Engineer: The target is a response regulatory domain-containing protein from Bacteroidota: MVILIAEDDPMILMTLETFFIKEGYQVITANNGREAIQKIEEYLPDIIITDVMMPFYSGLEIIAKIKNGVNKKIAVVVLSAMGQESAVKEAFELGADDYLTKPFSLVELSLRVKRLVKVKARNTLYQLDEKL

The starting binder is an antibody Fv: VH: QVQLVQSGAEVKKPGSSVKVSCKASGGTFRYSFYHWVRQAPGQGLEWMGIISPVSGKTYYNQRFKGRVTITADESTSTAYMELSSLRSEDTAVYYCARSDLEGYYAYPLDVWGQGTLVTVSS VL: DIVMTQTPLSLSVTPGQPASISCRSSQSLTESDGDTYLHWYLQKPGQSPQLLIYEASNRASGVPDRFSGSGSGTDFTLKISRVEAEDVGVYYCMQDKELPLTFGQGTKLEIK

The two are predicted to dock like this:
């Protein structure tokens, strides 16, 4: 299972990277929206964790590009600060799968990611059953 | 209980390089962050940079850009700082310090090494 | 870079008397997320710095309750209710809101 983390704060990005590697994921990082889009196309991650606000392309622009493209059905978790509630609503309108408002625990974020992993695995088994 | 033990004092000539080691024990080296901070005689503390051992990623204070290299060796649980093109102004005690995970931010510098005096003189 | 300014730079205190050290940052260290990115360190003579107070007001393990921290935004204070001989050293504030991490200039505490 491959996670891409898009975050422009280097301390937050390093912390999230270290945590999810420790949890057993393959982790790819991006420090801005342009790099995030390039790496999404290159690595085809299963899950994206993105800050809603970033330089060059926002998390909203990333969601729009993924959900309108021909890429895999990539799950998207949005991270927001207080006061960004309208951006979070727009993220869901564009197809985001979950969100967390800062401050949050790394354990809480991990549980939301694990839930999305479970949903993807169940959908794969359903598709196999239909073929049989 | 985490402990950081640094290599011994060094005397260097201007223009040379120094590499200081910081061996960690009593904790999980791979999933902690290691910082380097220096202190010139009678002066305050100056942050130099940080490394994540698991990813190998580093960030440096731009005033040292091009002269500082921070590395980590997981097999020996040891972080290293190398400072090149030494000048007399680089005479200082060099500390390593650890931060660990807490919530979504790294915990502040909670464990420090004993310091390594580097003297640069002609 | 966030500039950290401490006052006073030197403090001479009679044992048993209180002491107060101020730290001001060039940017707010309190975010809308409720976190405070201000920490205090003590460097005793001949020793490495040690963490005293984290997140402005929380005492680190083993730190006596005569030490307290307060403040928000750009203004922070470290107080010692009754100074003891073992409190001699240099006190530093430090911010970890953004890189590079930056320290105040230090406040040297001496006993009269």

Where does it sit?

Analyst: Mainly along the target helix from Pro10 to Lys22. Heavy Phe33, Ile50, Ser52 and Tyr59 surround target Met14, while heavy Tyr31 and Val54 meet Thr18. Numbering is sequential along each chain, and binder residues are marked heavy or light. All structures and binding changes here are computed predictions, not laboratory measurements.

Engineer: What happens with heavy arginine 30 to phenylalanine and light lysine 97 to aspartate?

Analyst: The arginine grazes target Ile21, and the lysine just reaches Asp9. Predicted affinity falls sharply, and no reliable pose emerges. An acid near target Asp9 may be repelled, though either edit could be responsible.

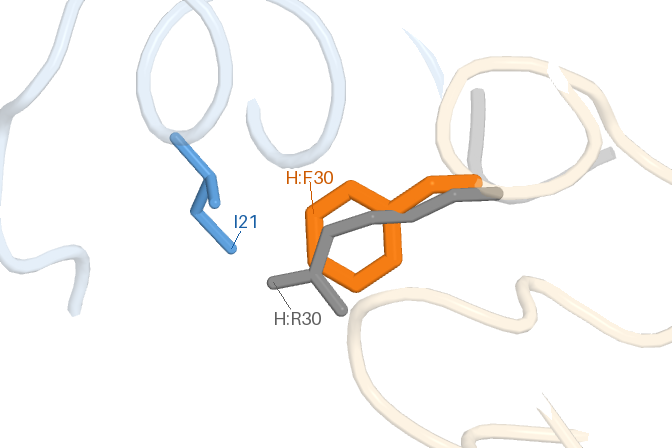
Heavy arginine 30 to phenylalanine beside target Ile21, with the old side chain gray, the new one orange and the target blue. In every panel, a dashed line is a polar contact in that particular model; only those that persist from model to model count as bonds in the text.

Engineer: And heavy tyrosine 31 to leucine with heavy glycine 103 to aspartate?

Analyst: The tyrosine rests against target Thr18 and Lys22, and the glycine brushes Leu106. This is expected to be a much weaker binder, with no dependable placement. Losing the ring or putting a charge near a hydrophobic residue could each be costly.

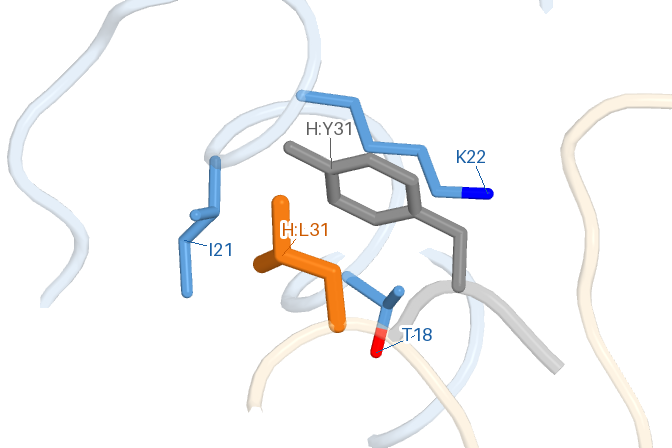
Heavy tyrosine 31 to leucine, with target Thr18, Ile21 and Lys22.

Engineer: What about heavy phenylalanine 33 to valine and heavy valine 54 to asparagine?

Analyst: The phenylalanine covers target Met14 and Thr18, and heavy Val54 meets Thr18 and Ile21. Predicted affinity falls steeply, leaving the pose uncertain. Both edits remove nonpolar surface that probably helps hold the helix.

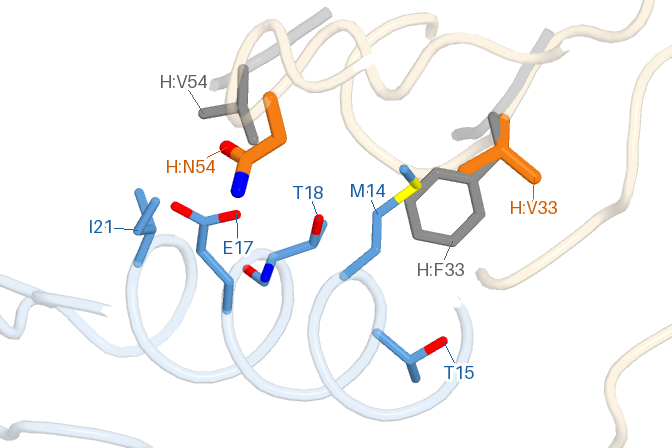
Heavy valine 54 to asparagine and phenylalanine 33 to valine, overlaid on the parent pose near target Met14, Thr18 and Ile21.

Engineer: How do heavy tyrosine 31 to glycine and heavy tyrosine 105 to threonine fare?

Analyst: The first ring lies against target Thr18 and Lys22, while the second only skims Thr15. A far weaker binder is expected, and its contacts cannot be assigned. Glycine removes the side chain and may loosen the loop, but its effect is not isolated.

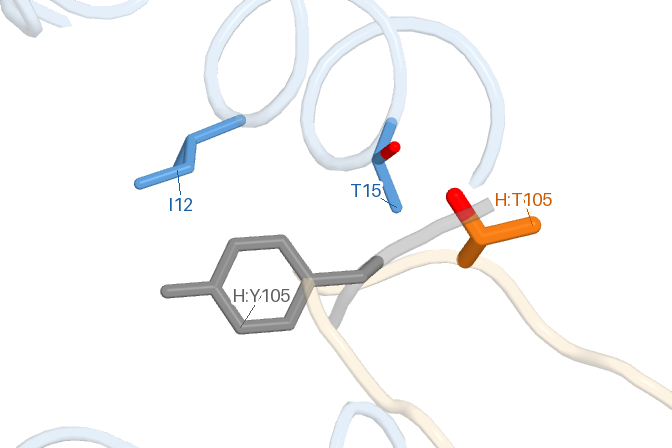
Heavy tyrosine 105 to threonine, with target Ile12 and Thr15.

Engineer: The next trial pairs heavy tyrosine 105 to serine with light leucine 99 to isoleucine.

Analyst: The tyrosine skims target Thr15, and the leucine contacts Pro10 and Met11. Predicted affinity is essentially unchanged, so the parent sequence stays. The serine makes no lasting contact, the isoleucine keeps target Met11, and heavy Tyr107 gains a hydrogen bond to that methionine's backbone. The ring at heavy 105 seems to contribute little.

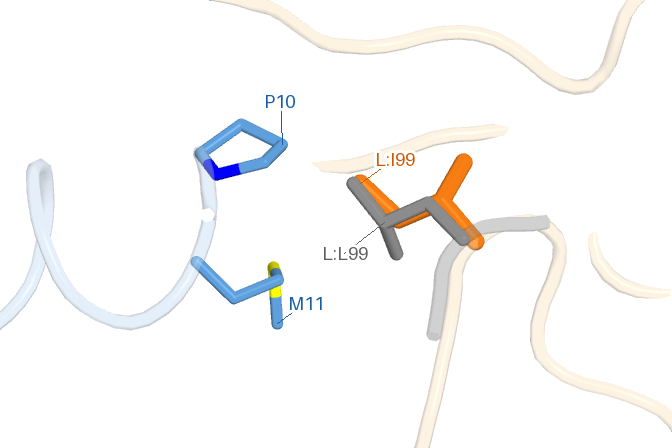
Light leucine 99 to isoleucine, with target Pro10 and Met11.

Engineer: What of heavy tyrosine 31 to lysine plus heavy phenylalanine 33 to tyrosine?

Analyst: Both original rings touch target Thr18, with the first also on Lys22 and the second on Met14. Predicted affinity falls a long way, with no trustworthy pose. The lysine may repel target Lys22, and the added hydroxyl may fit poorly beside Met14.

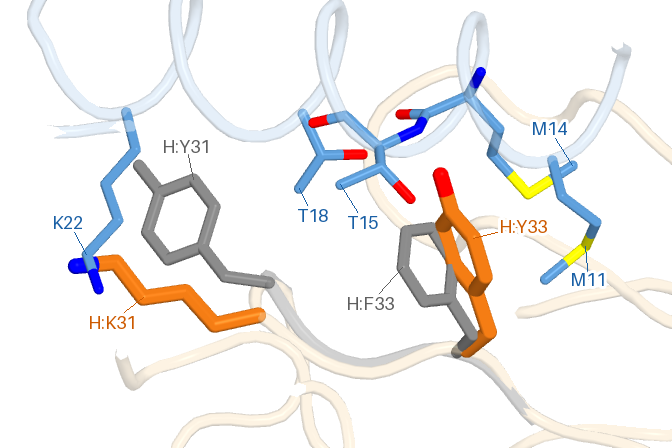
Heavy phenylalanine 33 to tyrosine and tyrosine 31 to lysine, overlaid on the parent pose near target Met14, Thr18 and Lys22.

Engineer: And heavy isoleucine 50 to valine with heavy valine 54 to histidine?

Analyst: Heavy Ile50 leans on target Met14, and heavy Val54 on Thr18 and Ile21. The variant is expected to be a much weaker binder, and its position is unresolved. Valine might leave a gap at the methionine, while the bulkier, more polar histidine might crowd the helix.

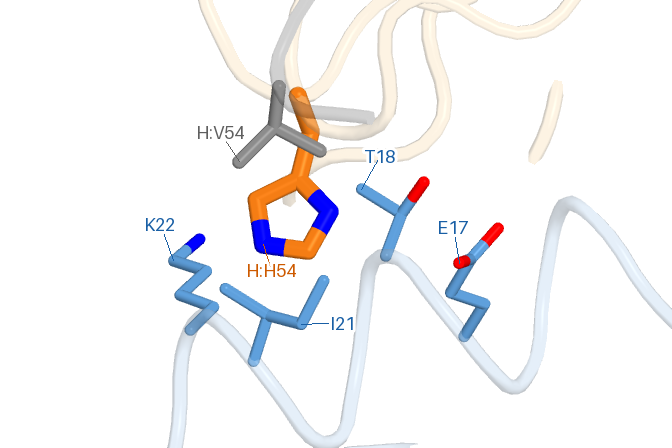
Heavy valine 54 to histidine, overlaid on the parent pose near target Glu17, Thr18, Ile21 and Lys22.

Engineer: What follows from heavy phenylalanine 33 to leucine and light leucine 99 to isoleucine?

Analyst: The ring covers target Met14 and Thr18, and light Leu99 meets Pro10 and Met11. Predicted affinity falls sharply, without a reliable pose. Since the same light edit is tolerated in another pairing, heavy 33 is the likelier cause. Hydrophobicity alone apparently cannot replace the ring's shape.

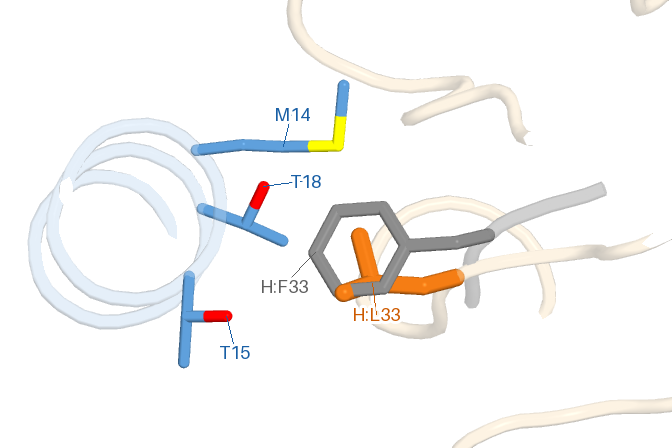
Heavy phenylalanine 33 to leucine, with target Met14, Thr15 and Thr18.

Engineer: How about heavy tyrosine 31 to glutamine with heavy phenylalanine 33 to tyrosine?

Analyst: Together the original rings span target Met14, Thr18 and Lys22. A far weaker binder is again expected, with no settled placement. Glutamine is neutral, so charge repulsion cannot explain both trials with tyrosine at heavy 33. The hydroxyl there and the missing ring at heavy 31 both remain suspects.

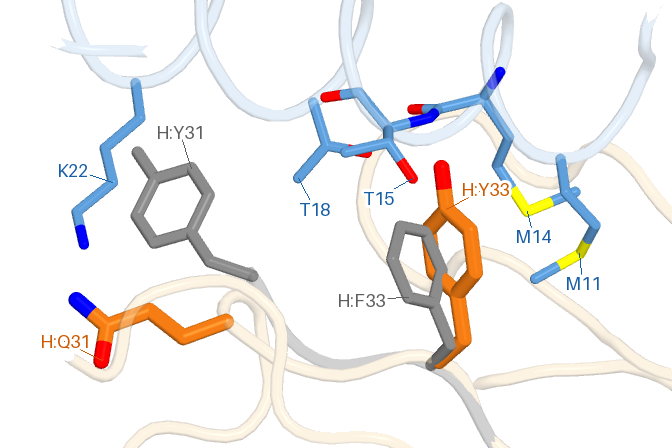
Heavy phenylalanine 33 to tyrosine and tyrosine 31 to glutamine, overlaid on the parent pose near target Met14, Thr18 and Lys22.

Engineer: What happens with heavy tyrosine 31 to phenylalanine and heavy tyrosine 105 to arginine?

Analyst: The first tyrosine contacts target Thr18 and Lys22, and the second grazes Thr15. Predicted affinity rises greatly, and both edits enter the parent sequence. Phenylalanine keeps the same contacts, while arginine forms a salt bridge with target Asp9 and lies against Met11 and Ile12. Heavy Tyr104 also reaches Ile12, and the backbone of heavy Ala106 hydrogen bonds to Thr15. Arginine's long stem and charged tip plausibly suit this hydrophobic patch beside an acid, although the edits are not separated.

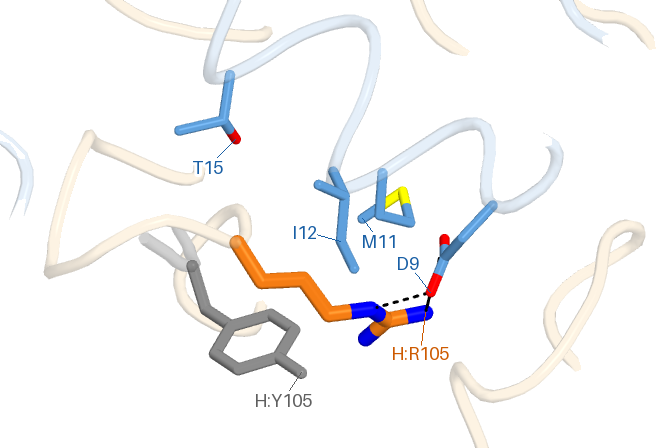
Heavy tyrosine 105 to arginine, with target Asp9, Met11, Ile12 and Thr15.

Engineer: From there, what about heavy phenylalanine 31 to arginine and heavy serine 55 to asparagine?

Analyst: The ring sits on target Thr18 and Lys22, and the serine brushes Glu17. Predicted affinity falls steeply, and the pose becomes uncertain. This fits a preference for an uncharged ring near target Lys22, though the asparagine may contribute.

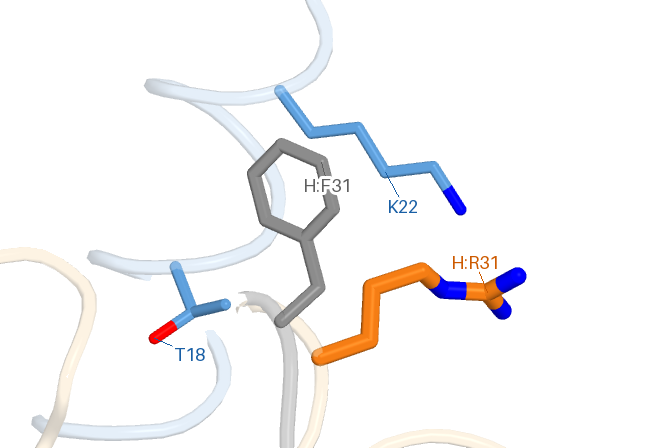
Heavy phenylalanine 31 to arginine, overlaid on the parent pose near target Thr18 and Lys22.

Engineer: And heavy lysine 57 to arginine with light glutamate 98 to glutamine?

Analyst: The lysine lies against target Glu17, forming a salt bridge, and hydrogen bonds to Thr29. The glutamate has no stable target contact. This is expected to be a stronger binder and becomes the parent sequence. Arginine retains both polar links and adds contact with target Met14, while heavy Ser52 settles against Met14 and heavy Ser55 against Glu17. The glutamine stays unengaged, so arginine's longer reach is a plausible but unproven explanation.

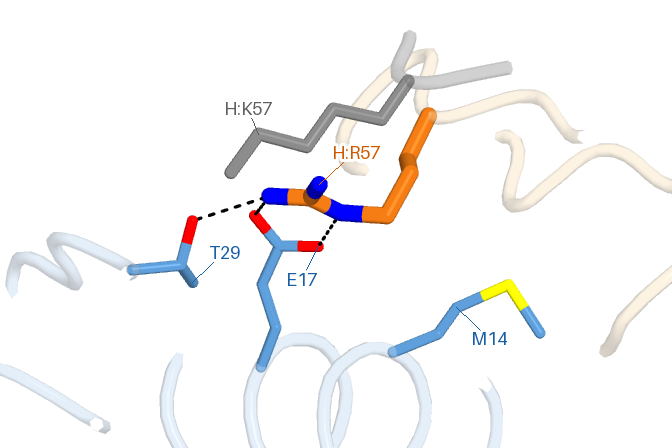
Heavy lysine 57 to arginine, with target Met14, Glu17 and Thr29.

Engineer: The next trial combines heavy phenylalanine 31 to tyrosine and heavy arginine 105 to serine.

Analyst: The ring touches target Thr18 and Lys22, and the arginine engages Asp9, Met11 and Ile12. Predicted affinity falls. Tyrosine preserves the ring's contacts, but serine keeps none of arginine's. Heavy Tyr104 also loses target Lys102 and Pro103, and heavy Ala106 loses its bond to Thr15. Despite new contacts from heavy Leu101 and Tyr107, the loop seems to depend on the arginine as an anchor.

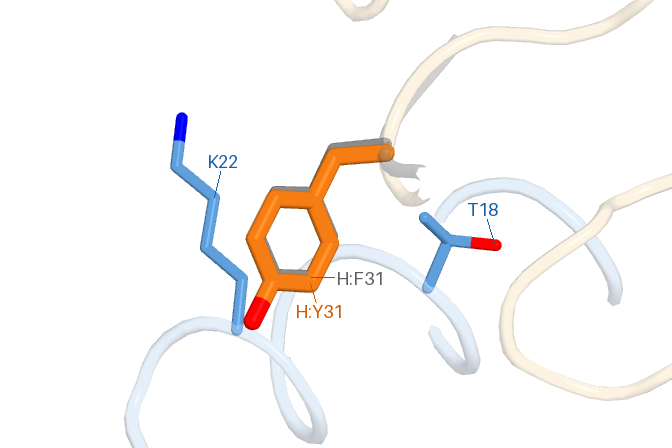
Heavy phenylalanine 31 to tyrosine, with target Thr18 and Lys22.

Engineer: What of heavy tyrosine 107 to arginine and heavy leucine 109 to methionine?

Analyst: Neither original residue touches the target consistently. Predicted affinity rises, and both edits join the parent sequence. Neither replacement makes a lasting contact either, and heavy Leu101 loses touch with target Thr15 and Leu106. The contacts do not explain this gain.

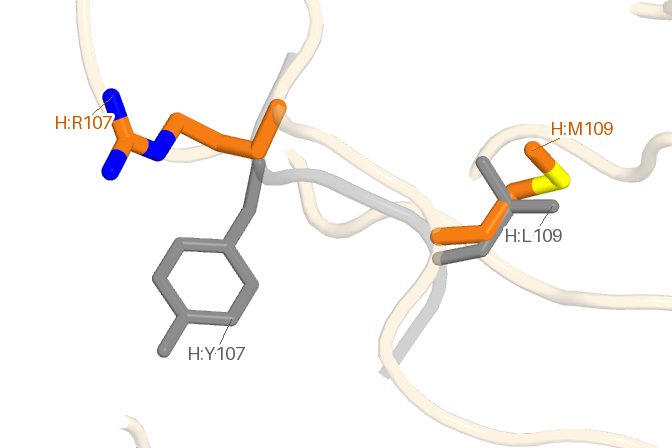
Heavy tyrosine 107 to arginine and leucine 109 to methionine, with no target residue close enough to draw.

Engineer: How do heavy arginine 30 to phenylalanine and heavy isoleucine 50 to threonine fare?

Analyst: The arginine now has no persistent target contact, while the isoleucine presses on Met14. A much weaker binder is expected. The phenylalanine reaches target Lys22, and heavy Leu101 and Ala106 gain contacts, but threonine only grazes Met14. Heavy Ser52 and Arg57 lose that methionine too, and heavy Tyr59 loses target Pro10. The smaller, polar side chain probably disrupts the pocket, though heavy Phe30 appears only in losing trials and may share the blame.

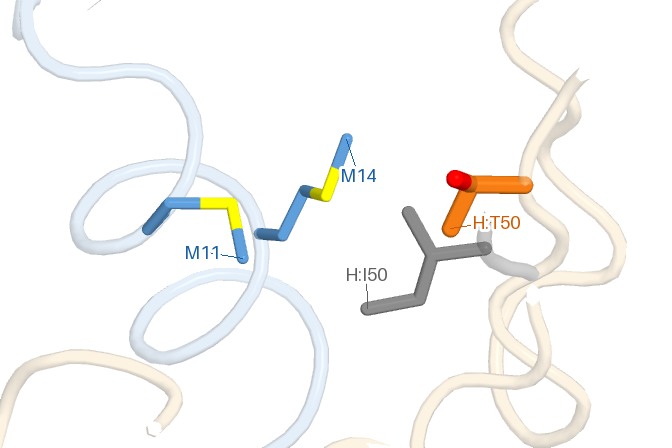
Heavy isoleucine 50 to threonine, with target Met11 and Met14.

Engineer: And heavy arginine 57 to alanine with heavy tyrosine 104 to arginine?

Analyst: Heavy Arg57 holds target Met14, Glu17 and Thr29, and the tyrosine nestles among Ile12, Lys102, Pro103 and Phe104. Predicted affinity falls. Alanine merely brushes target Met14 and Glu17, and the new arginine rests on Ser105 instead. Heavy Arg105 also loses its Asp9 salt bridge and Met11 contact. Both edits plausibly remove useful anchors.

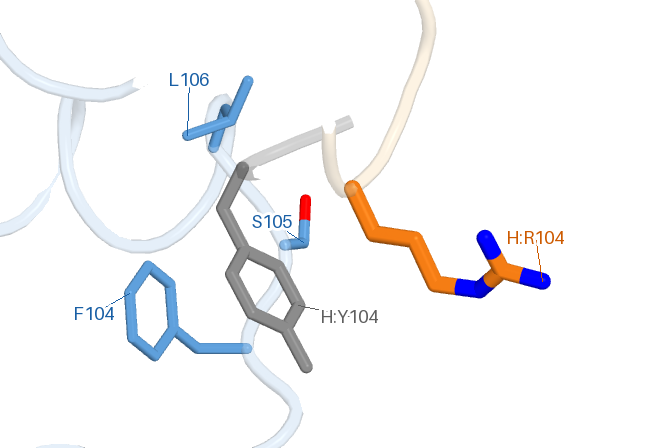
Heavy tyrosine 104 to arginine, with the parent overlaid on the new pose near target Phe104, Ser105 and Leu106.

Engineer: Which design is best overall?

Analyst: The one carrying heavy Phe31, Arg57, Arg105, Arg107 and Met109, plus light Gln98. It is expected to be a far stronger binder than the start: VH: QVQLVQSGAEVKKPGSSVKVSCKASGGTFRFSFYHWVRQAPGQGLEWMGIISPVSGRTYYNQRFKGRVTITADESTSTAYMELSSLRSEDTAVYYCARSDLEGYRARPMDVWGQGTLVTVSS VL: DIVMTQTPLSLSVTPGQPASISCRSSQSLTESDGDTYLHWYLQKPGQSPQLLIYEASNRASGVPDRFSGSGSGTDFTLKISRVEAEDVGVYYCMQDKQLPLTFGQGTKLEIK

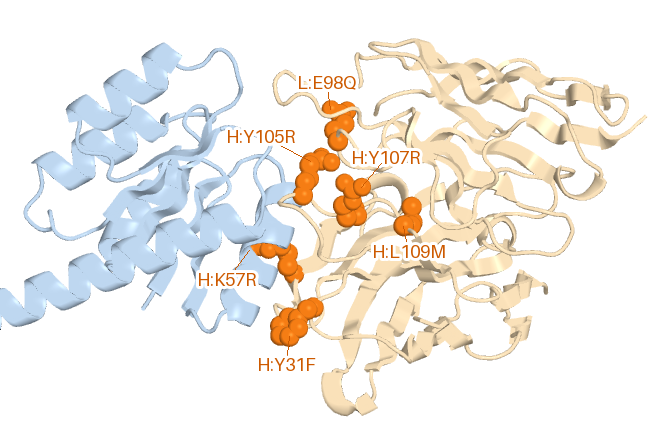
The whole final complex, with the target pale blue, the binder pale orange and side chains that differ from the start as orange spheres.

Engineer: What does this target want from a binder?

Analyst: The predictions favor close nonpolar packing along target Met14, Thr18, Ile21 and Lys22, using phenylalanine at heavy 33, isoleucine at heavy 50, valine at heavy 54 and an aromatic ring at heavy 31. Heavy Tyr59 and light Leu99 cover the start of the helix, and heavy Tyr104 spans target Ile12 and the loop around Pro103.

Around that core, they favor arginines that combine packing with a salt bridge: heavy 57 at target Glu17 and heavy 105 at target Asp9. They argue against removing the ring at heavy 31, shrinking or adding polarity to heavy 33 or 50, putting polar residues at heavy 54, or shortening either arginine. Because every trial pairs edits, these preferences for single positions remain inferences.